Antibody edits against a VRR-NUC domain-containing protein

A methionine at the very tip of the target chain marks this binding site on a VRR-NUC domain-containing protein. The site also spans the helix that follows it and another near the chain's far end. The binder is an antibody Fv.

Target: MTALQILSEMERQDRIRKAPSMPPNYIIATKFKDSSANELTKSIIKFIQLNGGQAERINTMGRVVDKRKKFKDVLGFTRTIGSVEWQKGTGTKGSADISATIKGRSVKIEVKFGKDVQSEAQRQYQESVERSGGIYYIAKDFESFYRWYNEQFS

Starting binder: VH: QVQLVQSGAEVKKPGASVKVSCKGSGYTFTDYDIHWVRQAPGQRLEWIGEIRTKRGIPYYNQKFKGRVTLTVDISASTAYMELSSLRSEDTAVYYCARSDSDDLLLLLLDVWGQGTLVTVSS VL: DVVMTQSPLSLPVTPGEPASISCRSSQSLVNFFGYTSLNWYLQKPGQSPQLLIYGASNRFSGVPDRFSGSGSGTDFTLKISRVEAEDVGVYYCMQYLGFRGTFGQGTKVEIK

The predicted pose of the binder on its target:
């Protein structure tokens, strides 16, 4: 079995365990991929969760916030004050793609697909994580992540 | 029929480098990965690293701290191990062995090379 | 790092008698699927290692049925029901839970 096939079978076994009345041969393994940064991210998160860890994407996208309010002035006229504002995301600049807790350790995982290289902000983020006692990993494909995970946490 | 044939014995001075070859025959070379294992006189077997033959991606035992380089020449069905900055304690028989590239749950080192004695002496 | 410990380190035997070799790991070798990441190898005098047992208890193809492996978790045993002259050599257990193969010290089996 390849690393992605191992993930598929882990997920299948988890579903079998959660459905004890279902014949196991009716439960078809989900196919996982590492064919894009998004697919690799999904596969890593699922693997960590199936192993009892906590993992989630780091959201860096901003959103629109309507801060307009209405009130009556001293002459009785209704007035609108405030504006519609862009609120930037809450993630730290250069943050990793995945934040996880694995066997009591803080883990940050950057997904670098293809020829992507680490930016200066990402390097500074890595240094901050490691200085604080956390683990930082750069994942380029699922097999390399799978091998790293087993070396790190076995 | 299926076999791994290694290069011959080598004698080296401390600080030099050695490059050992491992040629696979009788099978599709890229269906298997190549592992390197050494055995110093009277000592246990020690895993050095592995190379994923299809993509040429190596994985190393951290003990060797960048002294080892694993490469592959697919067209020659040959894997190479280079060990640099040799020390007297690197004197050992160096083996290559194969495992199925598509089986990460069962590390079956099913075929081994004959071994290459590397002697490091002043 | 996973430490593998074998005992005994030397095992003189009489032909036709049983032999038993112990291997202990510093941590469990059981993976997510309940599979045990432990193999046994034999290195006969002047030869390369050969695979005997994989997954703690499965005989590799062509290995005689006098060889059997058992154990789980951290304690493992290789048994030879009746030792033959061609069984002499050094027996190694190997773990591979983290993809770094770690071998035990070896058990030298020899005819007394």

All structures and outcomes here are computed, not measured in an experiment. Binder residues carry H: for the heavy chain or L: for the light, while target residues have no prefix. Numbering is sequential along each chain. Each design is built on the best so far, called the reference, and compared with it.

Q: Does H:p.Asp103Tyr, in CDR-H3, strengthen binding?

A: No, predicted binding gets far weaker. H:Asp103 only grazes Met1, and the variant cannot be placed reliably on the target. So light a contact does not explain so large a loss.

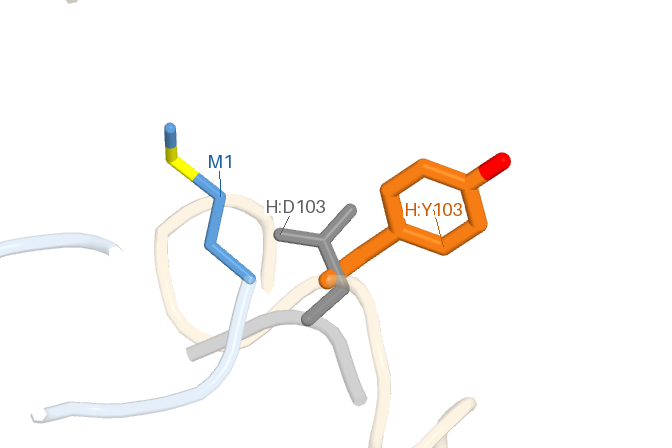
H:p.Asp103Tyr beside Met1, with the old side chain gray, the new one orange and target residues blue. In every panel, a dashed line is a polar contact in that particular model; the discussion ignores those that don't recur across predictions.

Q: Rate H:p.Tyr59Arg, in CDR-H2: helps, hurts, or neutral?

A: It hurts predicted binding. H:Tyr59 hydrogen-bonds to Ser144 and rests against Arg147, whereas the variant has no dependable modelled position. Bringing another positive charge near Arg147 may be the problem.

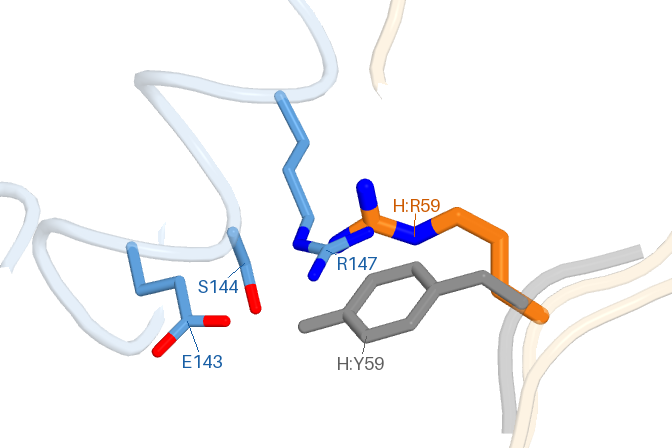
H:p.Tyr59Arg, overlaid on the earlier pose, with Glu143, Ser144 and Arg147.

Q: H:p.Leu104Arg + L:p.Phe32Met + L:p.Leu97Ala would impair recognition of the target. True?

A: True, predicted recognition is severely impaired. In the reference, H:Leu104 of CDR-H3 forms a backbone hydrogen bond with Met1 and nestles among Thr2, Ala3, Glu143 and Tyr146. L:Phe32 of CDR-L1 meets Met10, and L:Leu97 of CDR-L3 meets Ser154. No trustworthy complex emerges for the variant. Burying a charge in place of H:Leu104 could be costly, but the edits cannot be separated.

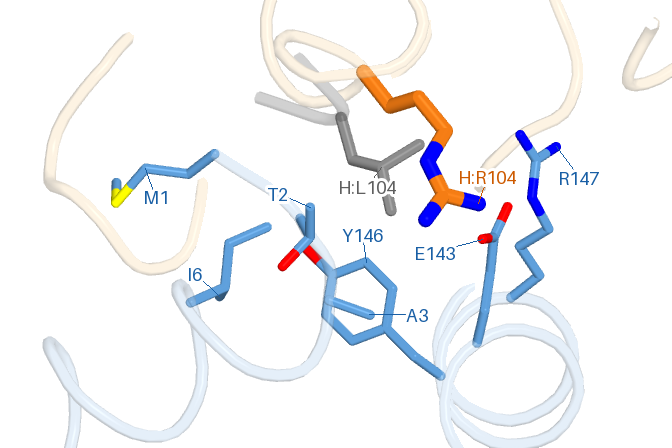
H:p.Leu104Arg, overlaid on the earlier pose, with Met1, Ala3, Glu143 and Tyr146.

Q: True or false: L:p.Asn31Lys, in CDR-L1, makes the antibody a weaker binder.

A: False, it is predicted to bind far more strongly, and becomes the reference. The asparagine has no steady target contact, and the lysine merely brushes Tyr146 and Asn150. Elsewhere, L:Phe32 gains packing against Phe47 and Tyr146, and H:Arg55 gains a salt bridge to Asp141, although H:Leu104 leaves Thr2. The benefit may therefore be indirect, through a change in how the loops sit.

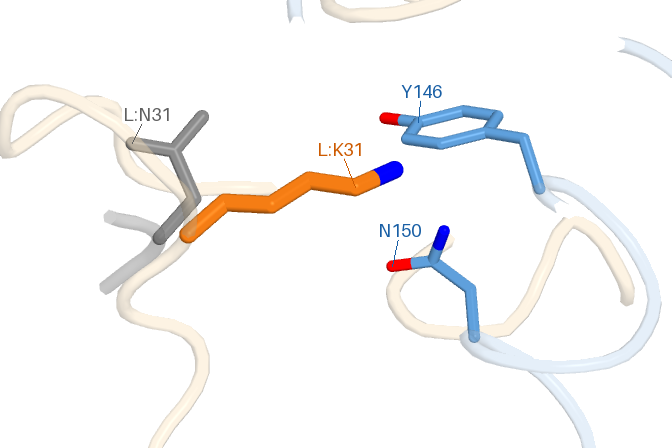
L:p.Asn31Lys with Tyr146 and Asn150.

Q: How does H:p.Arg52Lys + L:p.Phe33Arg + L:p.Leu97Val compare with the reference in affinity?

A: Its predicted affinity falls short. H:Lys52 preserves the CDR-H2 salt bridge to Glu143. However, L:Phe33 lies across Met1, Ile6, Glu9, Met10 and Gln13, and arginine retains only Glu9. L:Val97 loses the leucine's contact with Ser154, and L:Phe32 leaves Phe47 and Tyr146. Uncovering the first helix's hydrophobic face is a plausible cause, though no edit is isolated.

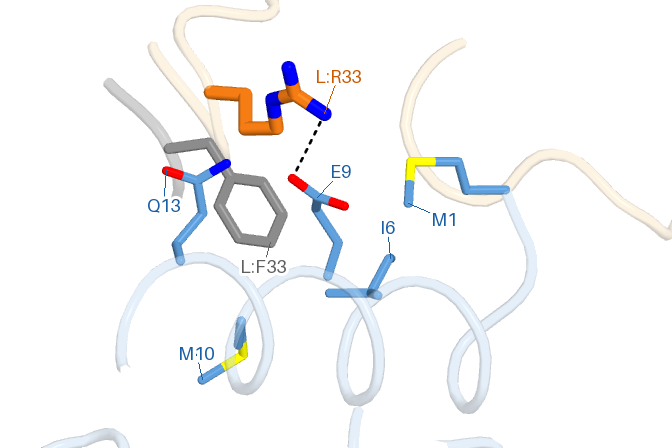
L:p.Phe33Arg with Met1, Ile6, Glu9, Met10 and Gln13.

Q: Does H:p.Tyr59Phe + H:p.Leu104Ile + L:p.Gly98Ser strengthen binding?

A: No, modelled binding gets weaker. H:Phe59 keeps Arg147 and also touches Ser144. H:Ile104 adds packing with Thr2 and Ile6 but loses a backbone hydrogen bond to Tyr146. In CDR-L3, L:Ser98 skims the target much as glycine does. Salt bridges also rearrange, with H:Arg52 trading Glu143 for Asp141. These mixed changes offer no clear explanation.

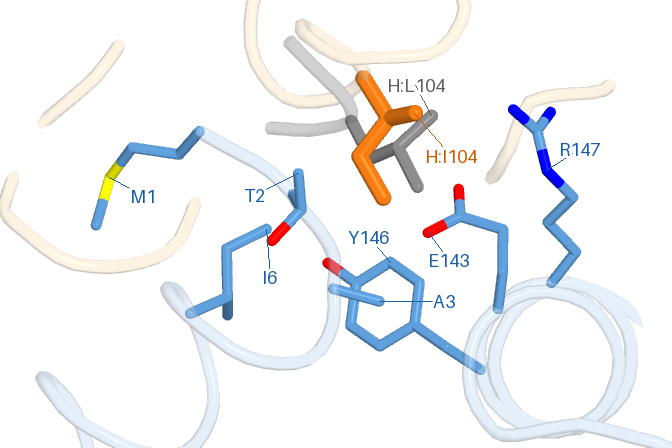
H:p.Leu104Ile with Met1, Thr2, Ala3, Ile6, Glu143 and Tyr146.

Q: Rate H:p.Tyr59Gly + H:p.Leu105Pro + L:p.Gly98Ser: helps, hurts, or neutral?

A: It hurts predicted binding badly. The edits remove the ring lying against Arg147 and the CDR-H3 leucine touching Ile6, while L:Gly98 has little contact to lose. The variant's placement is uncertain. Lost packing and a loop constrained by proline could both contribute.

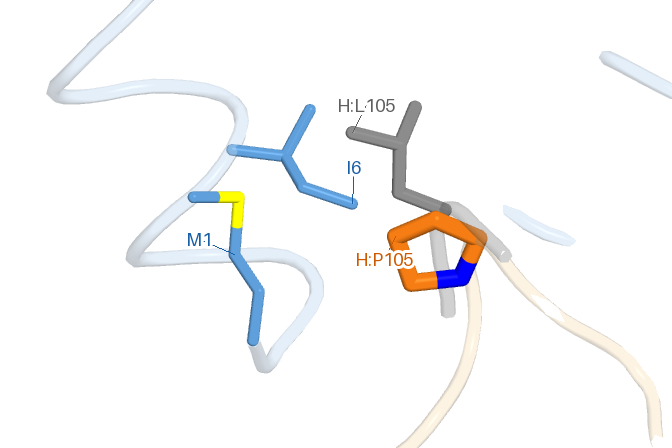
H:p.Leu105Pro with Met1 and Ile6.

Q: H:p.Asp102Ser + L:p.Phe32Gln + L:p.Gly98Asn would impair recognition. True?

A: Not true; predicted recognition improves, and all three edits carry forward. H:Ser102 keeps the aspartate's backbone hydrogen bonds with Met1 and Thr2. L:Gln32 touches Ile6 in place of the ring's Met10, Phe47 and Tyr146. Where glycine hardly reaches the target, L:Asn98 leans on Glu151 and hydrogen-bonds to Ser154, though L:Leu97 loses that serine. An amide seems suited to this polar patch, but the gain belongs to the combination.

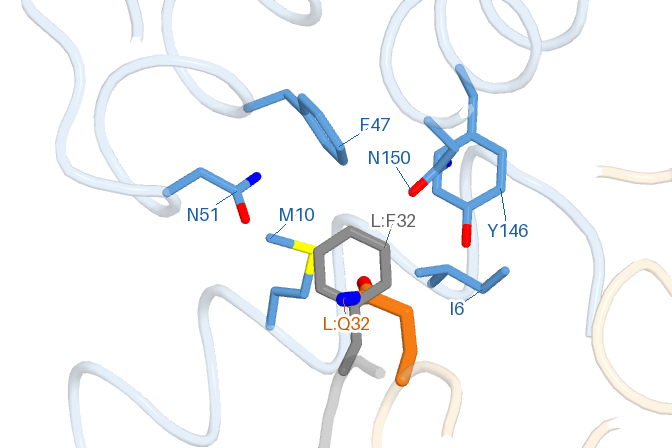
L:p.Phe32Gln with Ile6, Met10, Phe47 and Tyr146.

Q: True or false: H:p.Ser101Ala + H:p.Leu108Arg, both in CDR-H3, makes a weaker binder.

A: False, predicted binding is stronger, and this design becomes the reference. H:Ala101, like the serine, scarcely reaches Glu143, and neither H:Leu108 nor H:Arg108 holds a steady target contact. Elsewhere, H:Asp33 gains a salt bridge to Arg147, H:Arg52 settles against Arg147, and L:Asn98 against Asn150, while H:Asp103 loses a hydrogen bond to Met1. The pair may act through loop shape.

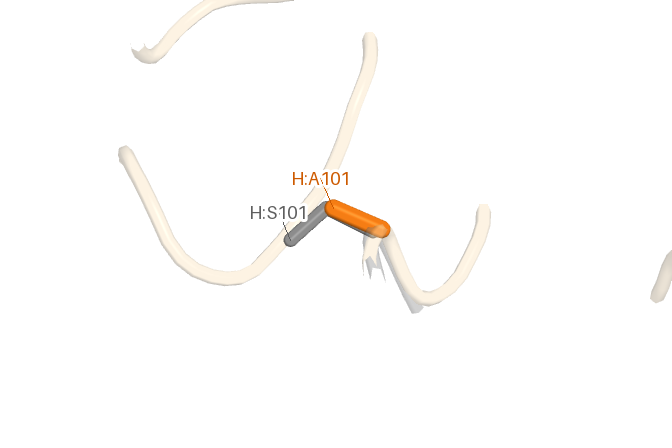
H:p.Ser101Ala, with no target residue near enough to draw.

Q: How does L:p.Phe99Trp, in CDR-L3, compare with the reference in affinity?

A: Its computed affinity matches the reference closely, and the edit is not kept. Either ring lies against Tyr146, Arg147 and Asn150, which suggests that phenylalanine already covers this surface adequately.

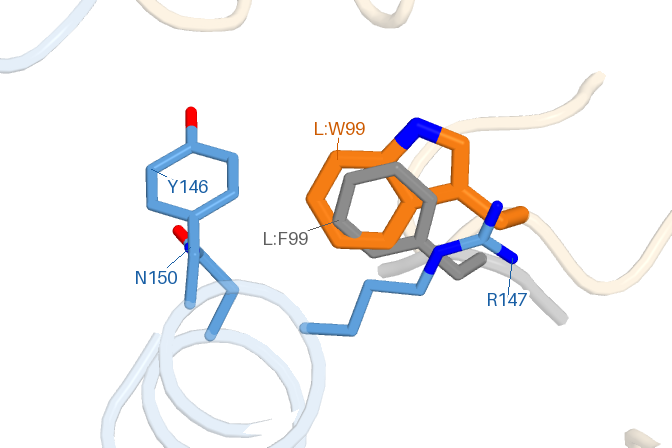
L:p.Phe99Trp with Tyr146, Arg147 and Asn150.

Q: Does H:p.Ile57Pro + L:p.Asn98Asp strengthen binding?

A: No, binding is expected to weaken. H:Ile57 in CDR-H2 has only glancing contact, as does the proline. L:Asp98 gives up the asparagine's hold on Asn150, Glu151 and Ser154, perhaps because Glu151 repels it. H:Arg55 also switches from Asp141 to the target's Asp34, and H:Asp33 loses Arg147. The proline may share responsibility.

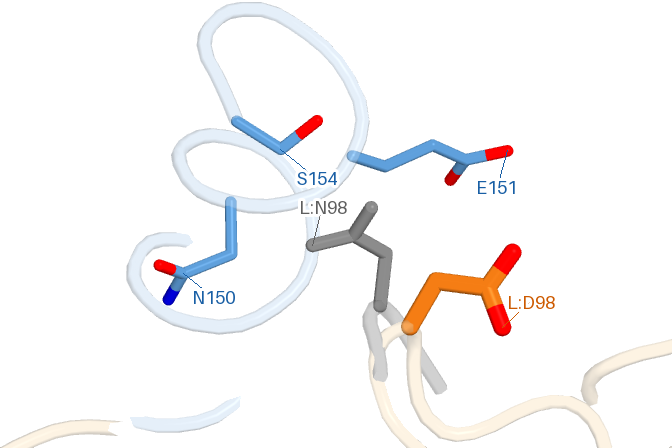
L:p.Asn98Asp with Asn150, Glu151 and Ser154.

Q: Rate H:p.Leu104Tyr: helps, hurts, or neutral?

A: It hurts predicted binding greatly. Tyrosine keeps the backbone bond to Met1, hydrogen-bonds to Glu143 and reaches Arg147, but loses Ala3. Salt bridges from H:Asp33 to Arg147 and from H:Arg52 to Asp141 disappear. The ring probably fits poorly between the helices and disturbs its charged neighbours, at a cost the new hydrogen bond cannot repay.

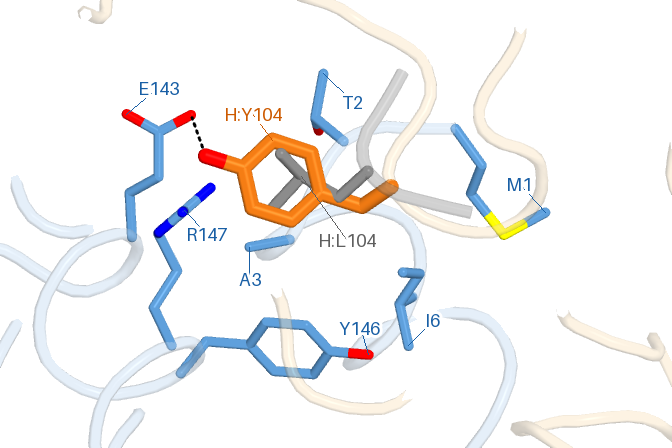
H:p.Leu104Tyr with Met1, Ala3, Glu143, Tyr146 and Arg147.

Q: H:p.Arg55Phe + H:p.Leu104Asp + L:p.Arg100His would impair recognition. True?

A: True, modelled recognition is much poorer. The edits remove the arginines that pair with Asp141 (H:Arg55) and Glu151 (L:Arg100), and replace the leucine beside Glu143 with an acid. No reliable bound arrangement results. Each change plausibly suits these acidic residues less well, but their shares are unknown.

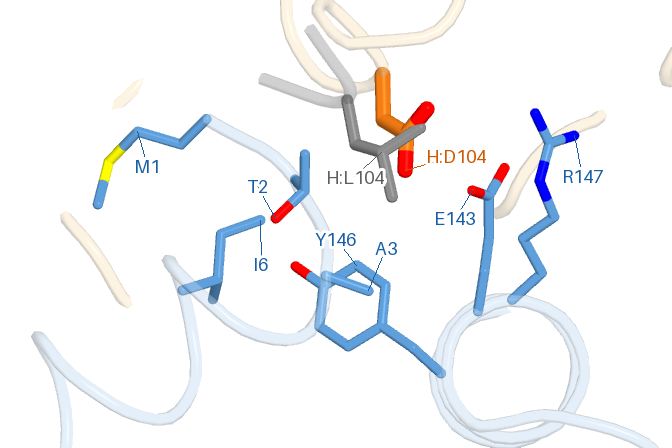
H:p.Leu104Asp, overlaid on the earlier pose, with Met1, Ala3, Glu143 and Tyr146.

Q: True or false: H:p.Ser102Asp makes a weaker binder.

A: False; predicted binding barely shifts, and serine stays. Aspartate adds packing against Thr2, but both residues bond to Met1 and Thr2 through the backbone, so the side chain seems to matter little. This suggests that the earlier gain involving H:Ser102 owes more to its light-chain companions.

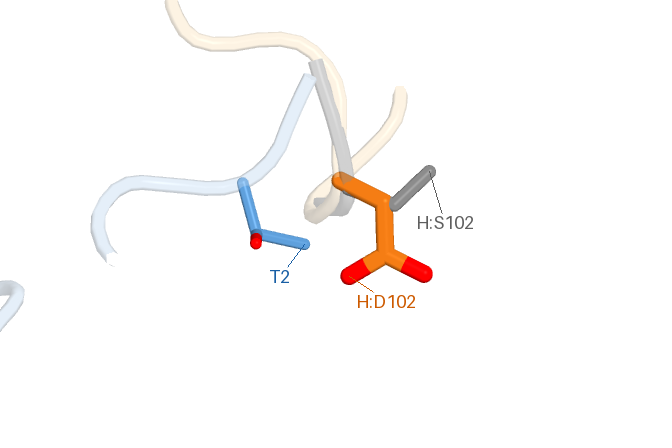
H:p.Ser102Asp with Thr2.

The best design overall carries H:p.Ser101Ala + H:p.Asp102Ser + H:p.Leu108Arg + L:p.Asn31Lys + L:p.Phe32Gln + L:p.Gly98Asn. It is predicted to bind far better than the start, with a confidently modelled interface.

Final binder: VH: QVQLVQSGAEVKKPGASVKVSCKGSGYTFTDYDIHWVRQAPGQRLEWIGEIRTKRGIPYYNQKFKGRVTLTVDISASTAYMELSSLRSEDTAVYYCARSDASDLLLLRLDVWGQGTLVTVSS VL: DVVMTQSPLSLPVTPGEPASISCRSSQSLVKQFGYTSLNWYLQKPGQSPQLLIYGASNRFSGVPDRFSGSGSGTDFTLKISRVEAEDVGVYYCMQYLNFRGTFGQGTKVEIK

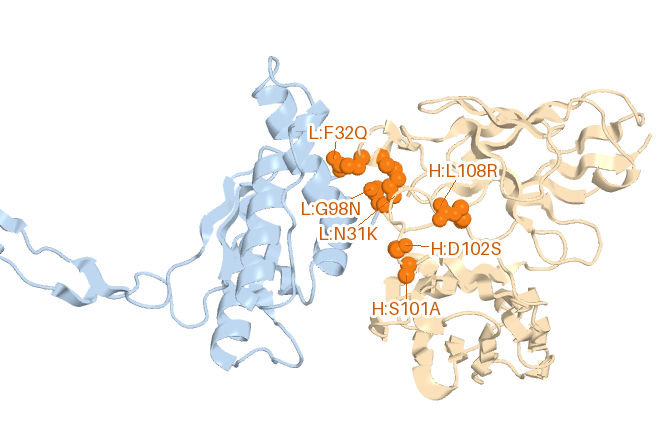
The final complex, with the target pale blue, the binder pale orange and side chains that differ from the start as orange spheres.

Against this target, the predictions favor backbone hydrogen bonds from H:Ser102 and H:Leu104 to the start of the chain, surrounded by hydrophobic packing. That means leucine at H:104 and H:105, phenylalanine at L:33 along the first helix, and phenylalanine or tryptophan at L:99. On the far helix, they favor H:Tyr59 against Arg147 and complementary charges: H:Asp33 and H:Glu50 for Arg147, H:Arg52 and H:Arg55 for the Asp141 and Glu143 patch, and L:Arg100 for Glu151. At the rim, they favor lysine at L:31 and, less certainly, a neutral amide at L:98.

The predictions argue most directly against tyrosine at H:103 or H:104 and arginine at H:59. Combined edits also caution against charge at H:104 or L:33, an acid at L:98, and proline at H:57 or H:105.